# An antibody interface on a Bacillaceae flavodoxin domain

The surface this antibody Fv covers on its target, a flavodoxin domain-containing protein from Bacillaceae, combines helices with neighboring loops. The light chain (LC) lies against the helices, while the heavy chain (HC) mainly meets the loops.

Target sequence: MSCLVILQSNTGNTRTFLEFLSKNSEQDLHVCEDFNCPPLSSFESIAFGTYTWGNGKIPSEIKQFVIDHHKELKDKKVLIFGSGSTIYPRFCGAVDGLLKICSDSKANIIRTVKFEQRFDESERDETDLYYLIDSIKHWSRPSTI

Starting design: VH: QVQLQQPGTDLVKPGASVKLSCKASGYNIADYPMHWVKQRPGQGLEWIGNILAGLGILNQNEKFKNKATLTVDKSSSTAYMHLSSLTSEDSAVYYCAIENHFLDYWGQGTTLTVSS VL: DIVMTQSQKFMSTSVGDRVSVTCKASQNVENDLAWYQQKPGQSPKALIYSAVIQDSGVPDRFTGSGSGTDFTLTISDVQSEDLTEYFCEQDESLPFTFGGGTKLEIK

Here is the predicted structure of the unmutated complex.
Amino acid sequence: MSCLVILQSNTGNTRTFLEFLSKNSEQDLHVCEDFNCPPLSSFESIAFGTYTWGNGKIPSEIKQFVIDHHKELKDKKVLIFGSGSTIYPRFCGAVDGLLKICSDSKANIIRTVKFEQRFDESERDETDLYYLIDSIKHWSRPSTI
Amino acid sequence: QVQLQQPGTDLVKPGASVKLSCKASGYNIADYPMHWVKQRPGQGLEWIGNILAGLGILNQNEKFKNKATLTVDKSSSTAYMHLSSLTSEDSAVYYCAIENHFLDYWGQGTTLTVSS
Amino acid sequence: DIVMTQSQKFMSTSVGDRVSVTCKASQNVENDLAWYQQKPGQSPKALIYSAVIQDSGVPDRFTGSGSGTDFTLTISDVQSEDLTEYFCEQDESLPFTFGGGTKLEIK
């Protein structure tokens, strides 16, 4: 059994989180970047990775994917991560946008993760990093009733 | 809590100008596009334009290019729409609204009456 | 400008019924369509965005469907508070444009 990761990365910045996610996940990751993904119904745990344009908008391909599959998100454990830059308004606004769509689609949002440009765990507060790792383990663990 | 406060009414004479206000609270007004929408009694809604103050982006419906001017005063968290050369066709309710994904939050509207 | 057409200005329905409000765009707007509810004397309230996503706090009886040019807002199990006016809006291209509105009435 695996976790599904749907990724839209432009410069590779968003992709830098995948190694950390994989390292701390309790299951293997299936990464889908071409939006021809396995059926979402086959997964309990789904992650969306996105980047943010300067105007705070969600990139069009991952936005369209989430809209097209919105009914399949109900009750899924969802993690949303993304890169941005603090020089623009709405730092990582695409993460917030996907959070709204997924929440309105009745997903079980486990965690959002925002980072400046590339993910670097050494730049994070140790307490925040602990809770992030705990969230990833919870997200990746098979669900029970 | 995001809130947009607009004055309830304004009464003006034909040929005058008016500056309608929309005071934002609960978020940074510069971070999200502020939209303005016109609604005449018993009619549909018309989009006037928007302004994203943090990036200096202004989009305006060509129909209102010579009628409406949109501005934001970041220090007072207030958006303004200046309407010029008023006629009876400008009598309407004017809404401000914030775009996050679509027009998520709306002001209560200002009813503008241009009396003959 | 993209013209948004709501062909029925008025529709009669009864509490408990299923009713569908339609909206047609003059050109492809993909999924960039929203539905608003407006009660008399109130500002519009967002119901559906991206054609199919219910906004937060919107009752499950409101569903959106369609893509491209043909869109539908469906209200299942109509309640008395639903007997009001509905507008579609496209935000695919500037200027953003609204449908003319459809008012649901008792009967």

All structures here are predicted, and the binding outcomes are computed from them rather than measured. Numbering is sequential along each chain, and residues without an HC or LC label belong to the target.

## The contacts around R90 and K100

The first candidate is HC Y32E/H101S with LC Q54R. HC Y32 rests against R90, HC H101 meets G97 and K100, and LC Q54 grazes D104 and K106. The prediction is probably no real difference in affinity, so the starting design stays. HC E32 forms a salt bridge with R90, while HC S101 hardly reaches K100; gain and loss may cancel.

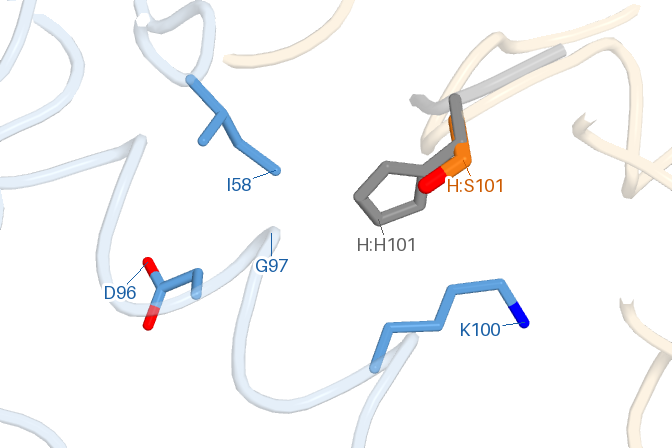
HC H101S near G97 and K100, with the old side chain gray, the new one orange and target residues blue. Only one of the repeated predictions is pictured each time, with dashes for its possible hydrogen bonds; the text goes by what most predictions agree on, which may be fewer bonds.

Next comes HC F102Y with LC Y49A/S50M. HC F102 brushes K100, and LC S50 contacts I67. The framework residue LC Y49 lies against K100, I101 and D104 and hydrogen-bonds to D104. Calculations indicate that these changes strongly disfavor complex formation. No reliable pose emerges, plausibly because alanine cannot fill the tyrosine's place.

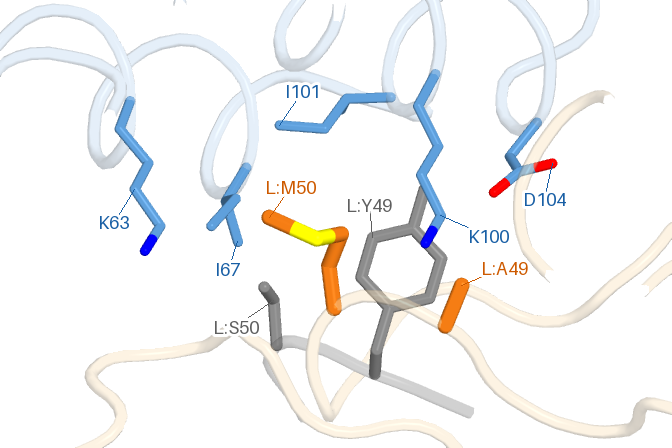
LC Y49A/S50M beside I67, K100, I101 and D104.

HC Y32H/L55Y/F102Q replaces the rings near R90 and K100, along with a leucine resting on N55 and P89. Introducing it is predicted to lower binding sharply. The pose is uncertain, though tyrosine may be too bulky for the leucine's site.

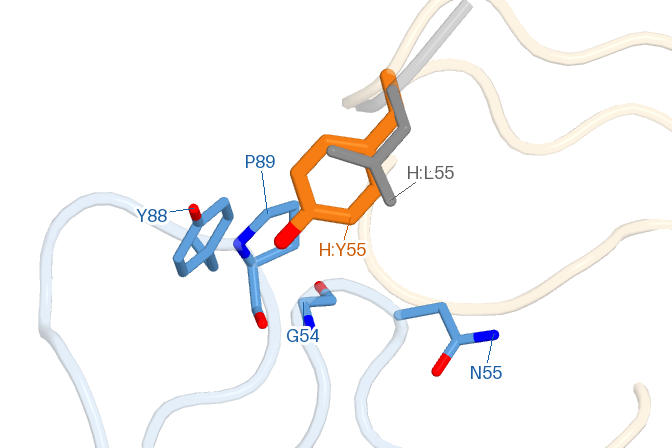
HC L55Y laid onto the earlier design's pose, near N55, Y88 and P89.

HC L55E with LC D32Y changes the same leucine and an aspartate that skims K63. In the model, this candidate falls far short of the best design so far. It has no dependable pose; placing a charge against the nonpolar ring of P89 could be costly.

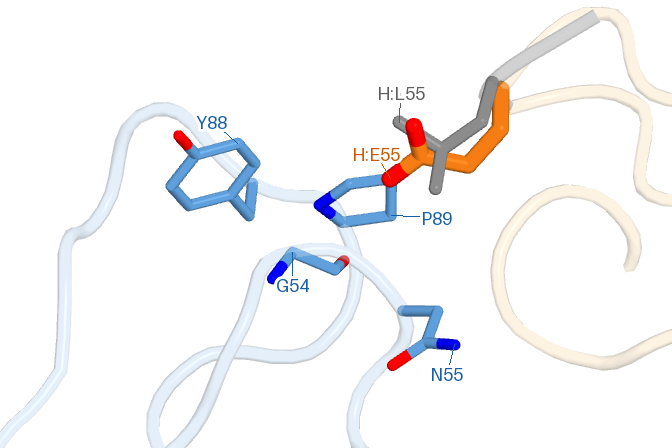
HC L55E beside N55, Y88 and P89.

HC Y32F/F102Y removes a hydroxyl from the ring on R90 and adds one to the ring near K100. This form is predicted to grip about as tightly, and is not kept. HC F32 still contacts R90, HC Y102 packs against and hydrogen-bonds to K100, and HC N100 gains a hydrogen bond to R90. The ring of HC Y32 may matter more than its hydroxyl.

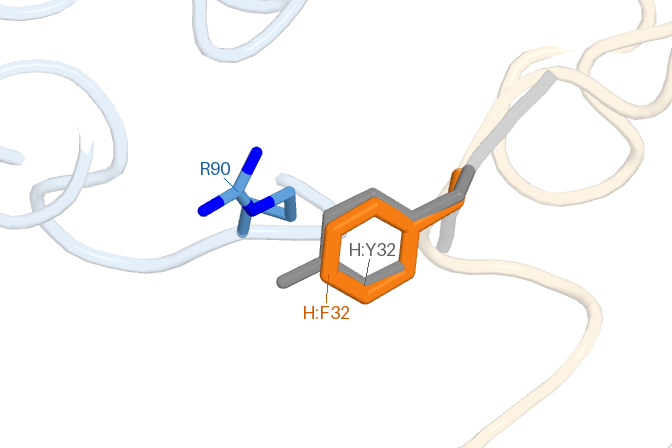
HC Y32F beside R90.

## The helical face and the loop at P89

HC G54D with LC N31Y alters a glycine just reaching P89 and an asparagine hydrogen-bonded to Q64. The pair is expected to lower affinity. LC Y31 contacts Q64 and I67 and hydrogen-bonds to D68, and HC N100 bonds to R90. However, HC D54 finds no steady partner and HC D31 loses its packing against R90. Losing glycine's flexibility may outweigh the added contacts.

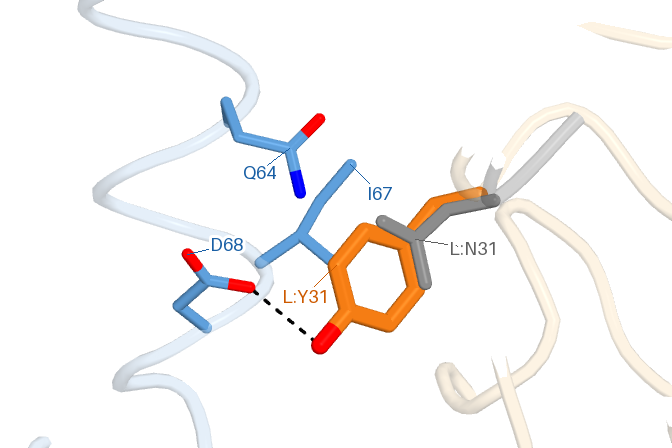
LC N31Y among Q64, I67 and D68.

LC Y49K/S56R replaces the framework tyrosine and a serine whose backbone hydrogen-bonds to D104. The likely result, as modelled, is a large loss in affinity. No clear pose is found, suggesting that positive charges near D104 cannot substitute for aromatic packing.

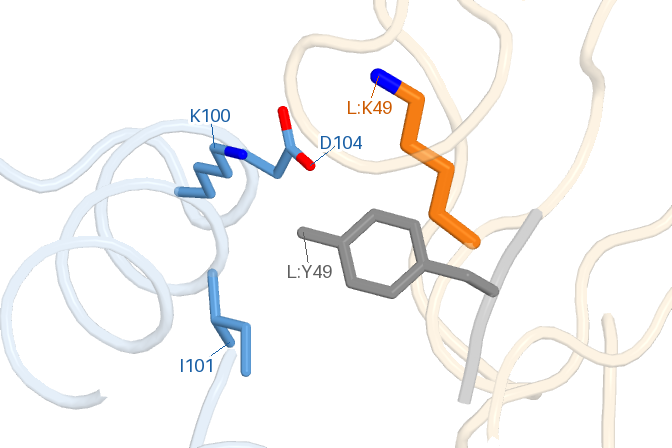
LC Y49K beside K100, I101 and D104.

HC D31W with LC Y49E changes that tyrosine and an aspartate that contacts P89 and R90, with a backbone hydrogen bond to the latter. By calculation, complex formation is strongly disfavored. The pose is unresolved, and either tryptophan's bulk or the missing tyrosine could be responsible.

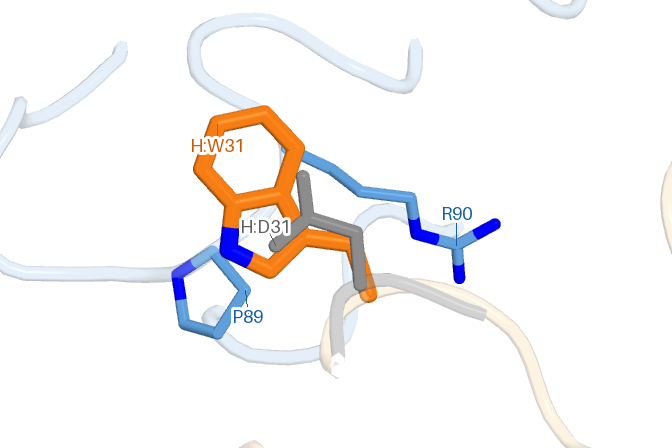
HC D31W laid onto the earlier design's pose, near P89 and R90.

HC G54N/F102G with LC D55Y alters faint contacts with P89 and K100, plus an aspartate that forms a salt bridge with K100 but sits near the like-charged D104. These changes are predicted to reduce binding greatly. Without a trustworthy pose the cause is unclear, although the new glycine may loosen CDR-H3.

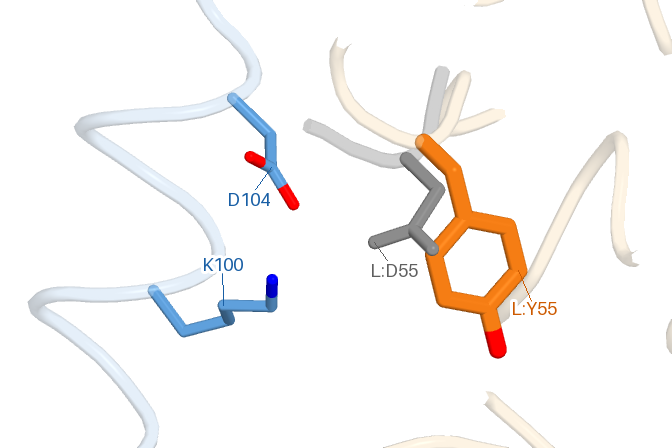
LC D55Y beside K100 and D104.

LC Y49F/Q54R removes the tyrosine hydroxyl at D104 and replaces the glutamine grazing D104 and K106. The modelled binder badly underperforms the best design so far and has no settled pose. Because LC Q54R appears earlier in a neutral candidate, suspicion falls on the lost hydroxyl.

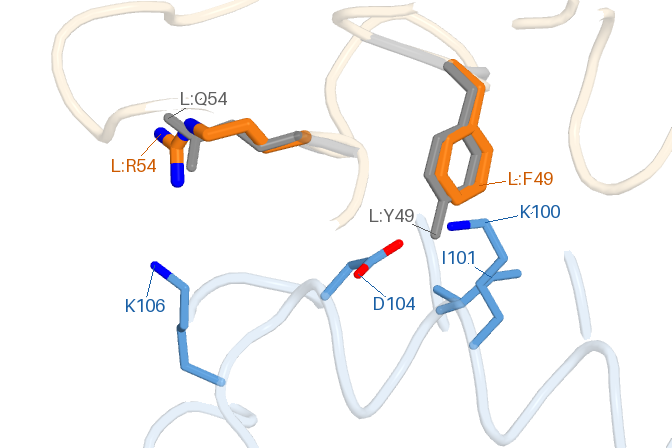
LC Y49F/Q54R laid onto the earlier design's pose, near K100, I101, D104 and K106.

## CDR-H1 and the interface rim

HC D31Y/P33F with LC E92Y puts rings in place of the aspartate on P89 and R90 and two residues lacking steady contacts. This form is predicted to grip far less tightly. It cannot be placed with confidence; as with tryptophan, a large ring may fit poorly at HC position 31.

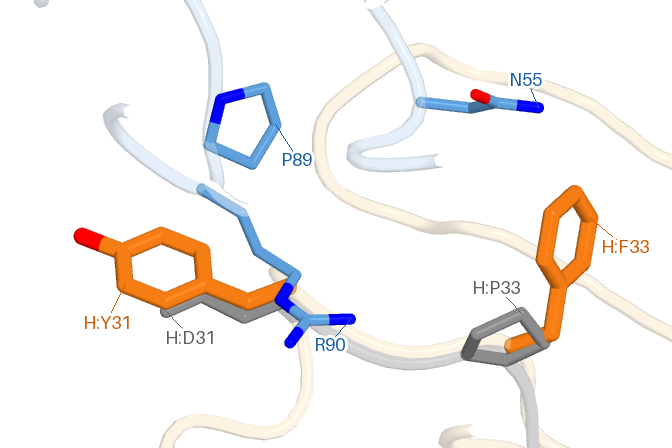
HC D31Y/P33F near N55, P89 and R90.

HC Y32Q/F102E with LC V52T makes the side chains meeting R90, K100 and H70 more polar. Affinity is expected to fall steeply. No convincing pose remains, perhaps because too much nonpolar surface disappears at once. The starting design is still the best so far.

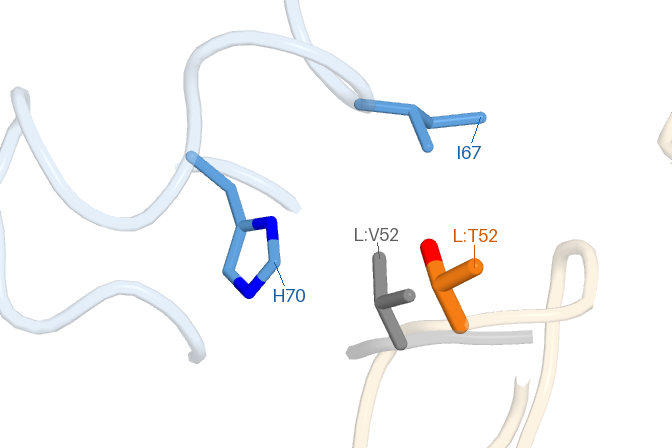
LC V52T beside I67 and H70.

HC P33Y/F102Y changes the proline with no steady partner and the phenylalanine brushing K100. The prediction is a probable gain in affinity, and both changes carry forward. HC Y33 takes over packing against N55 from HC L55, and HC Y102 rests on K100. R90 gains a hydrogen bond from HC N100 but loses packing from HC D31. Since HC F102Y also occurs in a neutral candidate, HC Y33 is the likelier contributor, though neither is tested alone.

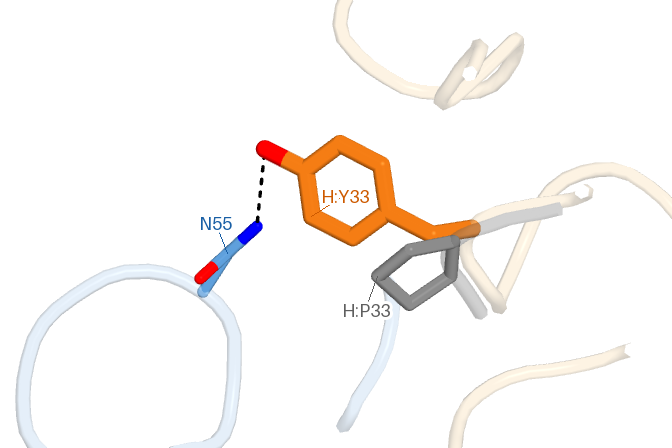
HC P33Y beside N55.

## The charged residues D104, K100 and R90

HC I57E with LC E30K/D55N changes two residues without steady contacts and the aspartate near K100 and D104. Calculations indicate that this strongly favors complex formation, and all three changes are kept. LC N55 hydrogen-bonds to K100, HC L55 regains target N55, and HC E57 and LC K30 remain without steady partners. Relief of repulsion from D104 may more than repay the lost salt bridge, although longer-range effects of the other charges could contribute.

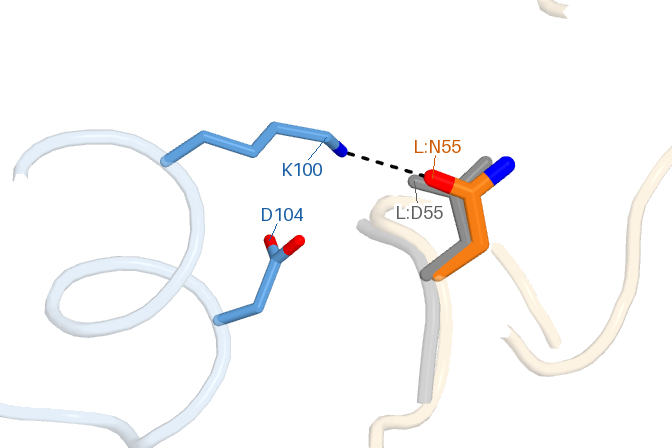
LC D55N beside K100 and D104.

HC N100D/Y102Q replaces an asparagine hydrogen-bonded to R90 and the tyrosine on K100. Introducing it is predicted to raise binding, making this the best design so far. HC D100 forms a salt bridge with R90, HC H101 hydrogen-bonds to the G97 backbone, and both HC H101 and LC Y49 gain packing against I101. These gains apparently outweigh the lack of steady contact at HC Q102 and a lost salt bridge between LC D32 and K63.

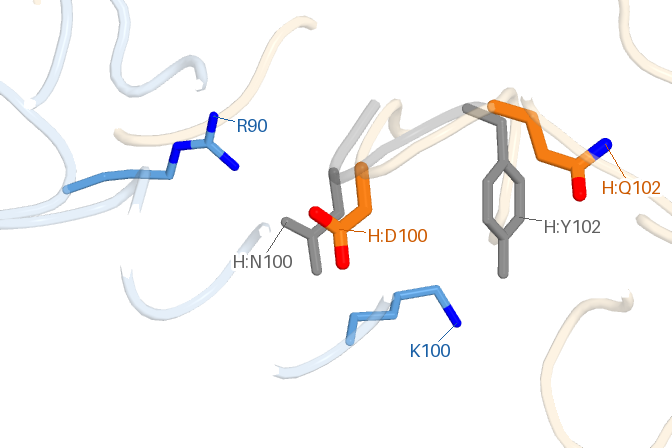
HC N100D/Y102Q near R90 and K100.

HC Y32E/G54N with LC S56Y changes the ring on R90, the glycine near P89 and a serine now hydrogen-bonded to K100 and D104. In the model, it underperforms the best design so far and is set aside. HC E32 forms a salt bridge with R90 and HC N54 contacts P89, but LC Y56 makes only a backbone hydrogen bond to D104. HC D31 also loses packing against R90, as do HC Y33 and HC L52 against N55, which may help explain the decline.

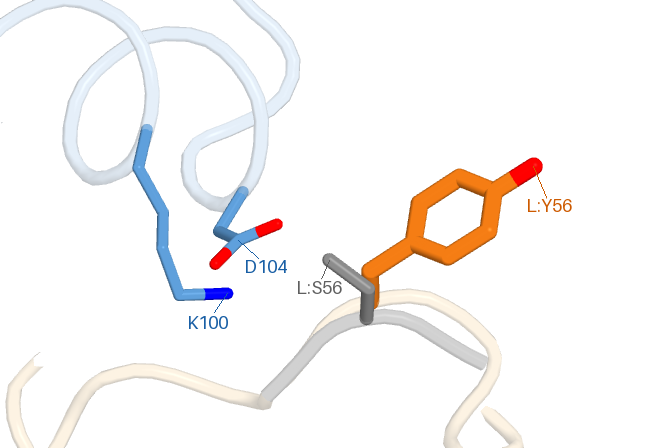
LC S56Y beside K100 and D104.

## The whole interface

The best design overall carries HC P33Y/I57E/N100D/F102Q and LC E30K/D55N. Its interface is modelled with confidence, and it is predicted to bind far better than the start.

Final design: VH: QVQLQQPGTDLVKPGASVKLSCKASGYNIADYYMHWVKQRPGQGLEWIGNILAGLGELNQNEKFKNKATLTVDKSSSTAYMHLSSLTSEDSAVYYCAIEDHQLDYWGQGTTLTVSS VL: DIVMTQSQKFMSTSVGDRVSVTCKASQNVKNDLAWYQQKPGQSPKALIYSAVIQNSGVPDRFTGSGSGTDFTLTISDVQSEDLTEYFCEQDESLPFTFGGGTKLEIK

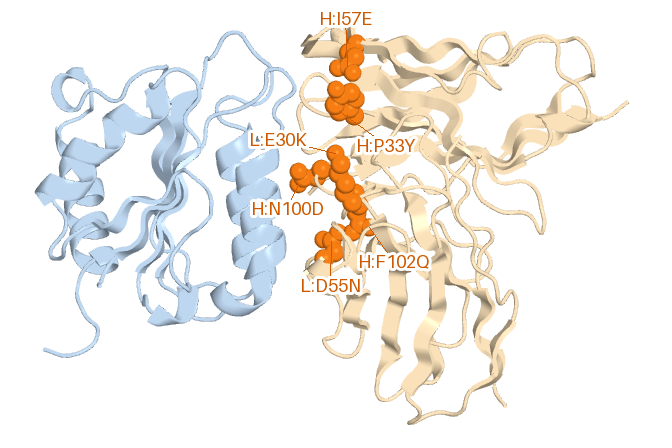
The final complex, with the target pale blue, the binder pale orange and side chains that differ from the start as orange spheres.

On the helices, the predictions favor tyrosine at LC 49, offering a ring to K100 and I101 and a hydroxyl to D104. Compact, neutral hydrogen-bonding residues suit LC 55 and LC 56, where the target's opposite charges lie close together. HC H101 covers G97, K100 and I101, while LC N31 bonds to Q64, the small LC S50 meets I67, and the nonpolar LC V52 and LC I53 meet H70.

On the loops, they favor complementary charges, with HC D100 facing R90 and HC E99 facing K57. Packing surrounds these pairs: HC D31 and HC Y32 on R90, and HC Y33, HC L52 and HC L55 on N55.

The predictions argue against replacing LC Y49, HC G54 or HC L55, and against large rings at HC 31, although each warning comes from combined changes. They also suggest avoiding a negative charge beside D104, and favor new contacts that leave the surrounding packing and hydrogen bonds largely intact.